Researcher: The target is a Dabb family protein: MFIHGFLFRWQPGATEEQIARAQREILAFQGVIPGLREVHVGENLADNKGDYTFAGVMIFESKEIYAGYSAHPAHQALLQWLMPLIEPIEFDLEG

The starting binder is an antibody Fv: VH: EVQLVESGGGLVQPGGSLKLSCAASGFTFSKYIMNWVRQAPGKGLEWVARILPKKLLSDTYYADSVKDRFTISRDDSKNTAYLQMNNLKTEDTAVYYCARQDAKYSFAFDYWGQGTLVTVSS VL: QTVVTQEPSLTVSPGGTVTLTCGSSTGALTTGHNVNWVQQKPGQAPRGLIGSTSSRLSGTPARFSGSLLGGKAALTLSGVQPEDEAEYYCLLIEPFSAVFGGGTKLTVL

Backbone model:
């Protein structure tokens, strides 16, 4: 398993609608990327999260499967509008 | 045994409305993505709409040809998906199939109904 | 707007091997793309054969295999039987849409 994790800090001016859109569009990859086992994304419920109020975990069968997601045109389209609104921290694990 | 049964097709005039149903049995309906696919007489398959399960926020997506006229929905308590079709046009004439899509493993349109015919004619 | 392209028709002798292809207008298909193959015989509802590009569904005979070939999805039938005469659609599943190819009419003679 390859676990791709992320935490987002939102730029000032990011709207609730944009936050909801990010969640929806990330969840929409379920059923699209062969070997994407699980997608979990939404509000960060941790007490000590700081400004990282949005979090997600995507679980892939392998690093090669994750590379397929990373290169997918729909993922690139997501990043194009999303990246200006966030400051992300990512963590990748093998398990 | 997995079964999908479409109903609600019929003859309707241009500008009219119909609501199709897809009654599901033999599986945990709430865990599956549901799709509508249509086939005009003598033509190929055309994807129409998708609805995600509640775990994926029940989001909906549409082919451009039906966007803003058709609405896909689901009622997990009744194991049924629906397609509300408004402002129907003659080019909407087709057999309408529902298909389930696995959301975790194969991601395939693995089971299909037998279809229901919608005819839009004056 | 994605266009999915298939051969309009192919012919194969019984016992022969044939490969159907499926290309996308947006570029090469990779292991990150989900391609289904769907069979439809005259007067019948469609039947799923292959999901996730290469995974045979329950009830799909072993003579059907799905793969990637030169940036396209491919359906290979080895040892073709007369009952395999049908129309075969590829379906590209995307996050916000899905697109069928035009279908390949396979004739077995």
């Amino acid at each position: 398993m390859f676990i791709h994790g992320f935490l987002f800090r939102w730029q000032p001016g990011a709207t609730e609608e944009q936050i909801a859109r990010a969640q929806r569009e990330i969840l929409a990859f379920q059923g699209v990327i062969p070997g994407l086992r699980e997608v979990h994304v939404g509000e960060n419920l941790a007490d000590n999260k700081g400004d990282y109020t949005f979090a997600g975990v995507m679980i892939f069968e392998s690093k090669e499967i994750y590379a397929g997601y990373s290169a997918h045109p729909a993922h690139q389209a997501l990043l194009q509008w999303l990246m200006p609104l966030i400051e992300p921290i990512e963590f990748d694990l093998e398990g | 045994e997995v079964q999908l049964v479409e109903s609600g097709g019929g003859l309707v005039q241009p500008g009219g409305s119909l609501k199709l149903s897809c009654a599901a049995s033999g599986f945990t309906f709430s865990k599956y993505i549901m799709n509508w696919v249509r086939q005009a007489p003598g033509k190929g398959l055309e994807w129409v709409a998708r609805i995600l399960p509640k775990k994926l926020l029940s989001d909906t997506y549409y082919a451009d040809s039906v966007k803003d006229r058709f609405t896909i929905s689901r009622d997990d308590s009744k194991n049924t998906a629906y397609l509300q079709m408004n402002n129907l046009k003659t080019e909407d004439t087709a057999v309408y199939y529902c298909a389930r899509q696995d959301a975790k493993y194969s991601f395939a349109f693995d089971y299909w109904g037998q279809g229901t015919l919608v005819t839009v004619s004056s | 707007q994605t266009v999915v392209t298939q051969e309009p028709s192919l012919t194969v002798s019984p016992g022969g091997t044939v490969t159907l292809t499926c290309g996308s207008s947006t570029g090469a298909l990779t292991t990150g793309h989900n391609v289904n193959w769907v069979q439809q015989k005259p007067g019948q509802a469609p039947r799923g054969l292959i999901g996730s590009t290469s995974s045979r569904l329950s009830g799909t005979p072993a003579r059907f295999s799905g793969s990637l070939l030169g940036g396209k999805a491919a359906l290979t039938l080895s040892g073709v039987q007369p009952e395999d005469e049908a129309e075969y659609y590829c379906l590209l599943i995307e996050p916000f849409s899905a697109v069928f190819g035009g279908g390949t009419k396979l004739t077995v003679l």

Where do they meet?

Modeller: The site follows a target helix (R24 to F29) through a loop (Q30 to L36) into a strand (R37, E38), with H72 and A74 nearby. All structures and outcomes here are computed, not measured. HC and LC mark the binder's heavy and light chains, each numbered sequentially; unmarked residues are the target's.

Researcher: The starting design is our reference. Take HC L to Y at position 57, LC H to I at position 33 and LC I to V at position 93. The leucine rests on Q23 and L27, the histidine on H72, and the isoleucine grazes G31 and V32. Keep or toss?

Modeller: Toss; predicted binding worsens greatly. No reliable pose emerges, so contacts cannot explain why.

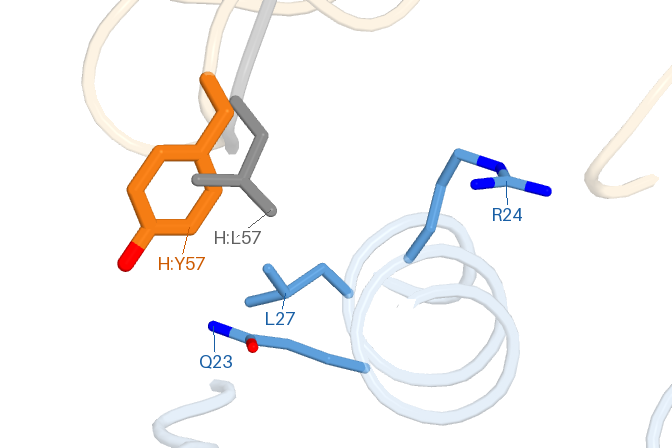
HC L to Y at position 57 near Q23, R24 and L27, with the old side chain gray, the new orange and the target blue. Throughout, dashed lines are the polar contacts of just the one model drawn; the description keeps to bonds found in a majority of the models.

Researcher: How does binding shift with HC L to W at position 57, LC G to F at position 32 and LC E to D at position 94? The leucine meets Q23 and L27, the glycine skims V32 to P34, G68 and H72, and the glutamate grazes V32.

Modeller: Sharply downward in the prediction, again without a dependable pose. Both designs put an aromatic ring at HC 57, so crowding is possible, but neither isolates it.

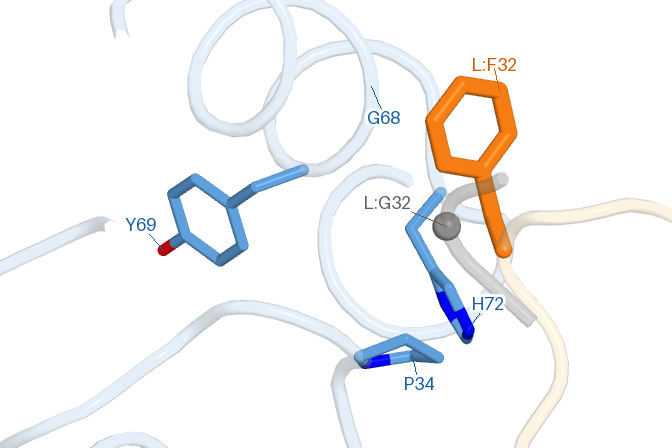
LC G to F at position 32, with P34, G68, Y69 and H72.

Researcher: Give a verdict on HC A to P at position 103, whose backbone hydrogen-bonds to Q30: tighter, looser or the same?

Modeller: Predicted tighter, making this the reference. Proline keeps that bond and adds a backbone-to-backbone one with G31. HC K104 and HC Y105 now reach R37, while HC F107 trades I33 for G35. Proline's restricted backbone probably holds CDR-H3 in a shape matching the target loop.

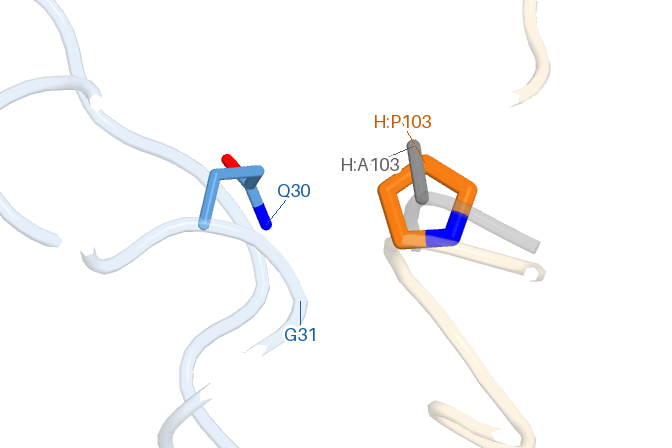
HC A to P at position 103, with Q30 and G31.

Researcher: HC F to Q at position 107 replaces a ring lying against G31, P34, G35 and L36. Keep or toss?

Modeller: Keep; predicted binding improves, and this becomes the reference. Glutamine stays against G31 and hydrogen-bonds to the backbone of I33 and L36. An amide likely suits this exposed backbone better than a ring that can only cover it. Elsewhere, HC K104 settles against E38 and LC G32 bonds to H72, while LC S52 leaves P34.

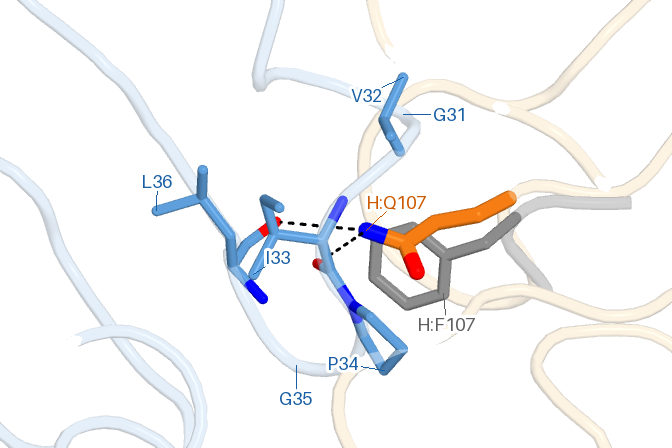
HC F to Q at position 107, with G31 through L36.

Researcher: Consider HC K to E at position 104, LC T to D at position 31 and LC P to I at position 95. The lysine touches R37 and forms a salt bridge with E38, the threonine brushes P34, and the proline sits on F29, V32 and A74. Does binding shift?

Modeller: Not appreciably in the prediction, so the reference stays. Isoleucine adds A28 and I33, glutamate keeps only R37, and aspartate still brushes P34. Gains and losses may cancel, or all be small.

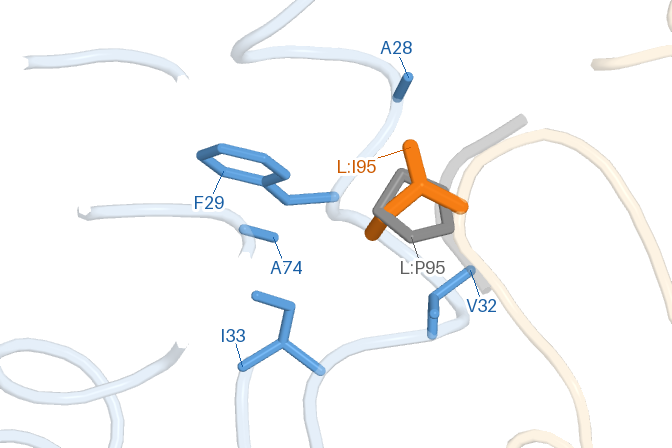
LC P to I at position 95, with A28, F29, V32, I33 and A74.

Researcher: Your verdict on LC E to L at position 94, which only grazes V32?

Modeller: About the same predicted binding, and the reference holds. Leucine also just grazes V32, probably burying too little surface to matter.

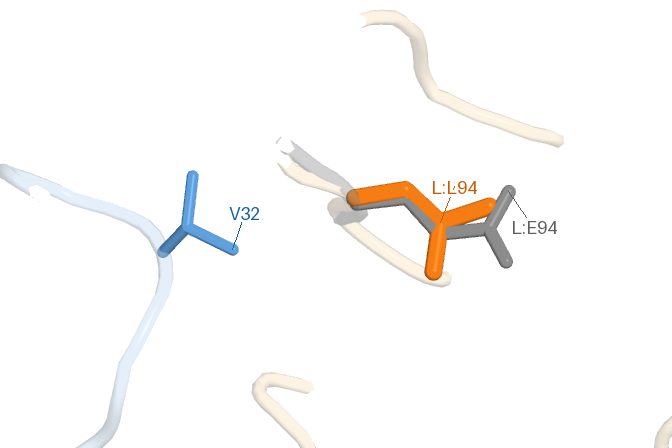
LC E to L at position 94, with V32.

Researcher: Now HC K to E at position 104 alone, replacing the lysine against R37 and E38. Keep or toss?

Modeller: Either; computed binding is essentially unaffected, and lysine stays. Glutamate loses the salt bridge and merely skims Q30, L36 and R37. That bridge seems to contribute little, as is common where water competes for charges.

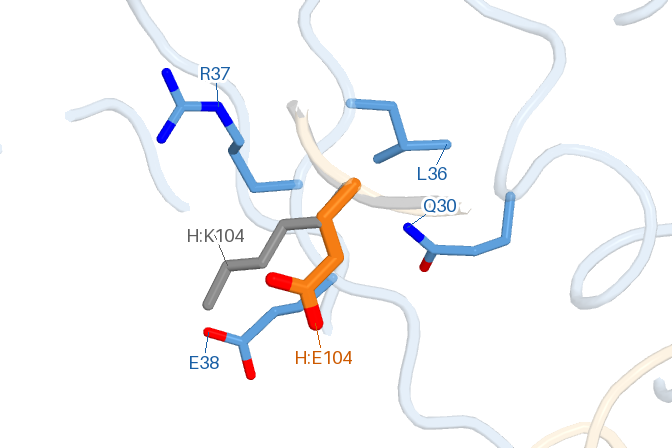
HC K to E at position 104, with Q30, L36, R37 and E38.

Researcher: Does LC E to Q at position 94, at the fringe of V32, shift binding?

Modeller: No real shift is predicted, so the reference stands. Glutamine makes the same faint contact, suggesting that charge matters little here.

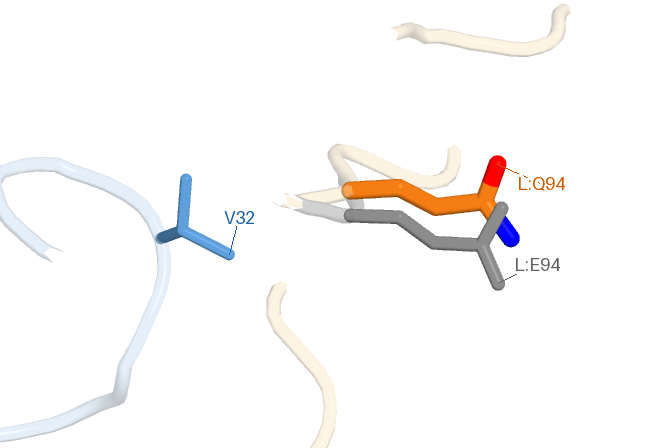
LC E to Q at position 94, with V32.

Researcher: In HC, take Q to A at position 101, P to T at position 103 and Y to E at position 105. The glutamine bonds to G31's backbone, the proline to Q30 and G31, and the tyrosine leans on R37. Tighter, looser or the same?

Modeller: Looser, by prediction. Both bonds to G31 disappear, though threonine keeps the one to Q30. Glutamate leaves R37, and HC K104 loses R37 and E38. The weakened hold on G31 is a plausible cause, though not isolated.

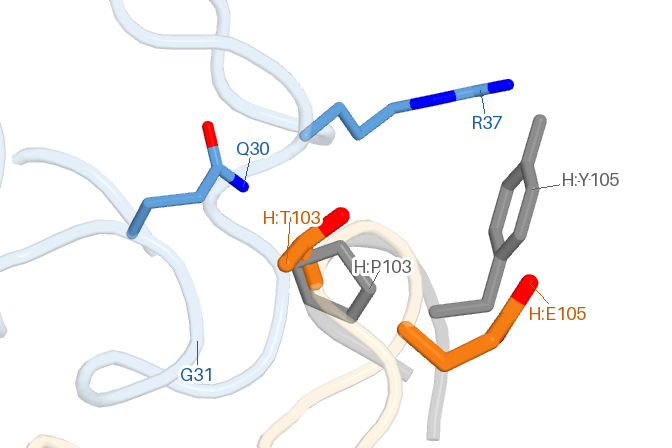
HC P to T at position 103 and Y to E at position 105, with Q30, G31 and R37.

Researcher: Take HC L to R at position 52, LC P to I at position 95 and LC S to G at position 97. The leucine hardly reaches A28, the proline covers F29, V32 and A74, and the serine has no lasting contact. Keep or toss?

Modeller: Keep; modelled binding improves, and all three enter the reference. Arginine lies on A28 and hydrogen-bonds to the backbone of L27 and Q30, although HC P103 loses its Q30 bond. Isoleucine adds A28, and glycine stays clear. Arginine may help by donating to carbonyls at the helix end, but the gain belongs to the combination.

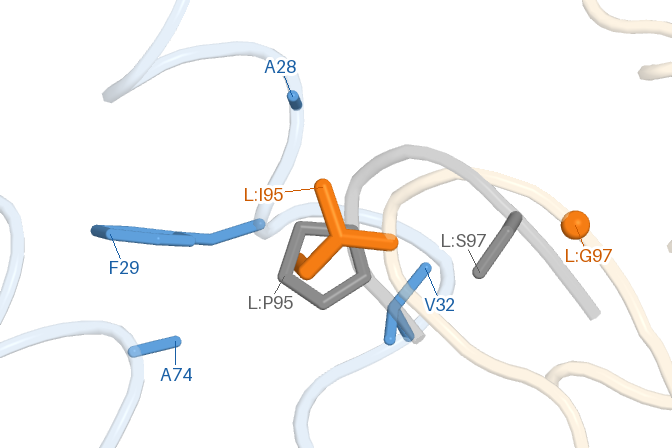
LC P to I at position 95 and S to G at position 97, with A28, F29, V32 and A74.

Researcher: How does binding shift with HC K to E at position 104, LC S to T at position 55 and LC I to P at position 95? The lysine meets R37 and E38, the serine nothing consistently, and the isoleucine A28, F29, V32 and A74.

Modeller: Steeply downward, as computed. Glutamate loses E38, threonine stays clear, and proline keeps isoleucine's partners. LC G32 loses its H72 bond while HC P103 regains its Q30 bond. These contacts don't explain so large a drop.

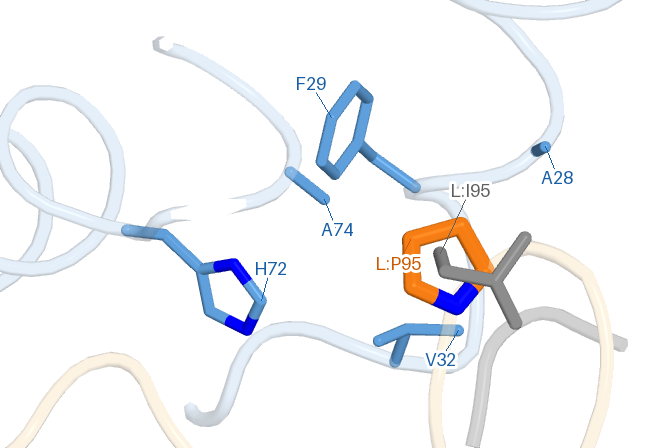
LC I to P at position 95, with A28, F29, V32, H72 and A74.

Researcher: Your verdict on HC L to I at position 56, which lightly touches L27 and Q30?

Modeller: Predicted much looser. Isoleucine actually rests more fully on L27, while LC N34 loses P34. Branching nearer the backbone might strain CDR-H2, but the contacts leave the reason unclear.

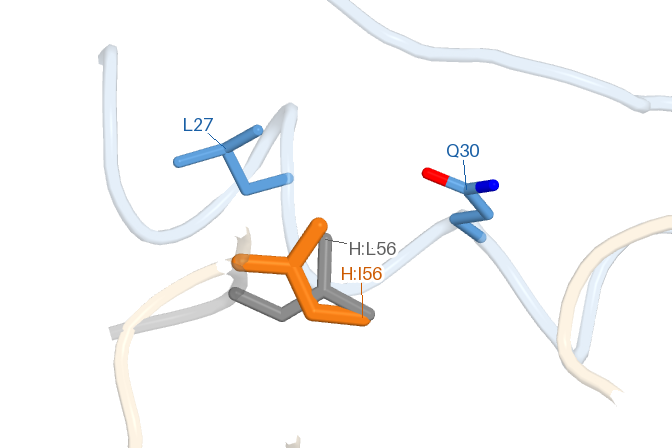
HC L to I at position 56, with L27 and Q30.

Researcher: Take HC K to E at position 104, HC Q to N at position 107 and LC I to P at position 95. The lysine pairs with E38, the glutamine bonds to I33 and L36, and the isoleucine covers the patch around F29. Keep or toss?

Modeller: Toss; expected binding worsens. Asparagine holds I33 but seems too short for L36. Proline keeps the patch, the salt bridge and H72 bond go, and LC N34 switches its bond from G31 to V32. No single edit can be blamed.

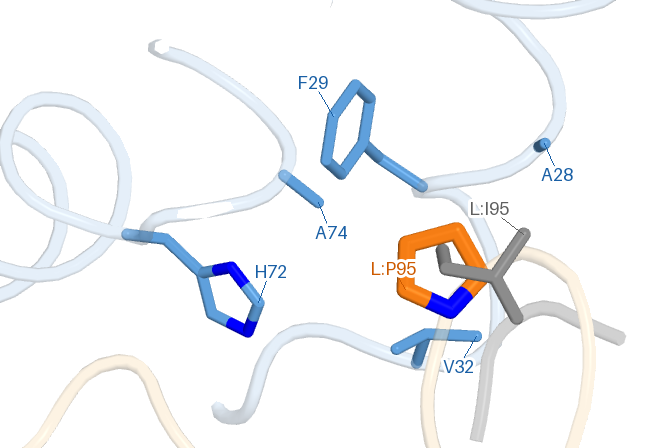
LC I to P at position 95, with A28, F29, V32, H72 and A74.

Researcher: What shift follows HC R to Y at position 52, HC Q to N at position 107 and LC E to M at position 94? The arginine bonds to L27 and Q30, the glutamine to I33 and L36, and the glutamate grazes V32.

Modeller: A large predicted drop. Tyrosine bonds to the backbone of A28 and Q30, asparagine again misses L36, and methionine remains peripheral. Losing the L27 and L36 bonds together is probably costly.

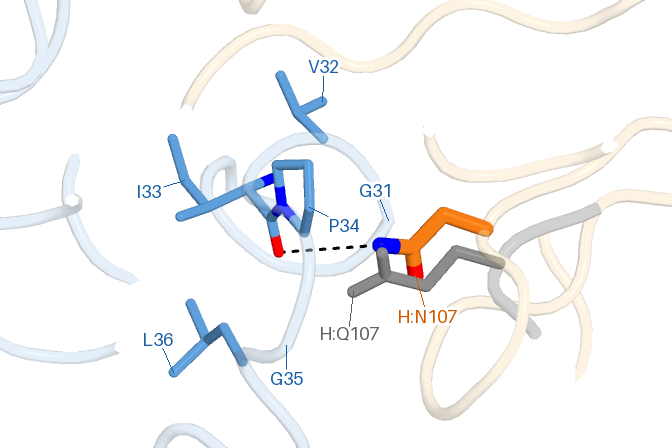
HC Q to N at position 107, with G31 through L36.

Researcher: Give a verdict on HC R to D at position 52, HC D to S at position 59 and LC I to L at position 93. The arginine holds L27 and Q30, the aspartate touches R24, and the isoleucine skims G31 and V32.

Modeller: Far looser in the model. Both new HC residues lose contact, leucine still only skims, and the pose moves, with LC N34 losing its G31 bond. Aspartate cannot donate hydrogen bonds as arginine does, which likely contributes.

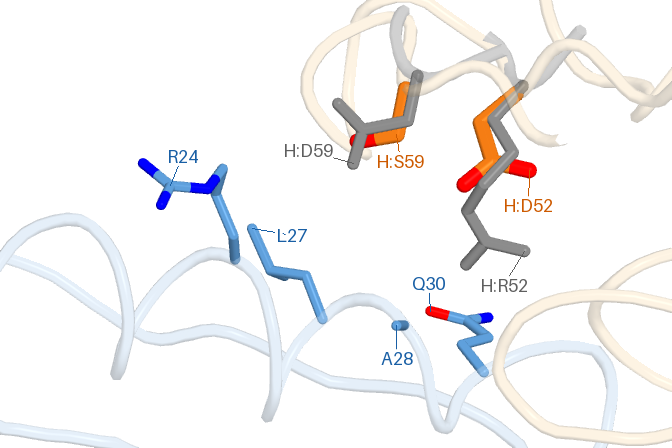
HC R to D at position 52 and D to S at position 59, with R24, L27, A28 and Q30.

Researcher: In HC, take R to L at position 52, K to E at position 104 and Q to G at position 107. Their present partners include L27 and Q30, E38, and I33 and L36, respectively. Keep or toss?

Modeller: Toss; predicted binding worsens greatly. All three replacements make only glancing contact. Since the lysine edit alone is neutral on an earlier reference, the missing bonds to the target backbone are the likelier cause.

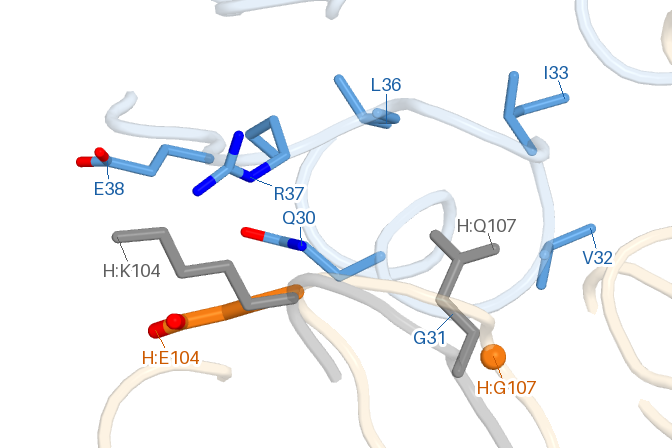
HC K to E at position 104 and Q to G at position 107, with G31, I33, L36, R37 and E38.

Researcher: How does binding shift with HC R to K at position 52, HC Q to S at position 107 and LC I to K at position 95? The arginine bonds to L27 and Q30, the glutamine to I33 and L36, and the isoleucine covers A28, F29, V32 and A74.

Modeller: Far downward, by prediction. HC K52 bonds to A28 and Q30, missing L27, and serine loses both bonds. LC K95 gains a salt bridge with E25 but leaves V32. That pairing apparently cannot offset lost bonds and a charge beside a nonpolar patch.

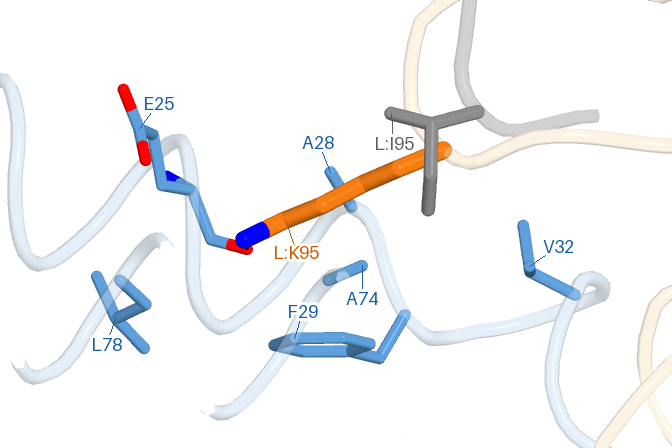
LC I to K at position 95, with E25, A28, F29, V32 and A74.

Researcher: Which design is best overall?

Modeller: The current reference: VH: EVQLVESGGGLVQPGGSLKLSCAASGFTFSKYIMNWVRQAPGKGLEWVARIRPKKLLSDTYYADSVKDRFTISRDDSKNTAYLQMNNLKTEDTAVYYCARQDPKYSQAFDYWGQGTLVTVSS VL: QTVVTQEPSLTVSPGGTVTLTCGSSTGALTTGHNVNWVQQKPGQAPRGLIGSTSSRLSGTPARFSGSLLGGKAALTLSGVQPEDEAEYYCLLIEIFGAVFGGGTKLTVL

It carries HC R52, HC P103, HC Q107, LC I95 and LC G97. Its predicted binding is far better than the starting design's, with a confidently modelled interface.

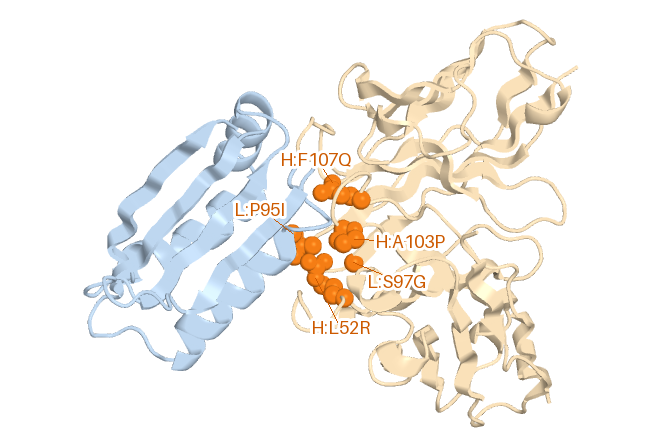
The whole final complex, with the target pale blue, the binder pale orange and changed side chains as orange spheres.

Researcher: What does this target want from a binder?

Modeller: The predictions favor hydrogen bonds to its backbone from L27 to L36. Single edits support proline at HC 103, probably for loop shape, and glutamine at HC 107, whose amide spans I33 and L36. Combined edits support arginine at HC 52 as a long donor and a nonpolar side chain at LC 95. HC Q101 and LC N34 complete the hold on G31.

Charge at HC 104 and the choice at LC 94 appear to matter little. The predictions favor keeping leucine at HC 56, where even isoleucine is costly. Less certainly, because those edits come in groups, they argue against aromatic rings at HC 57, shorter side chains at HC 107, lysine at LC 95 and replacing HC R52.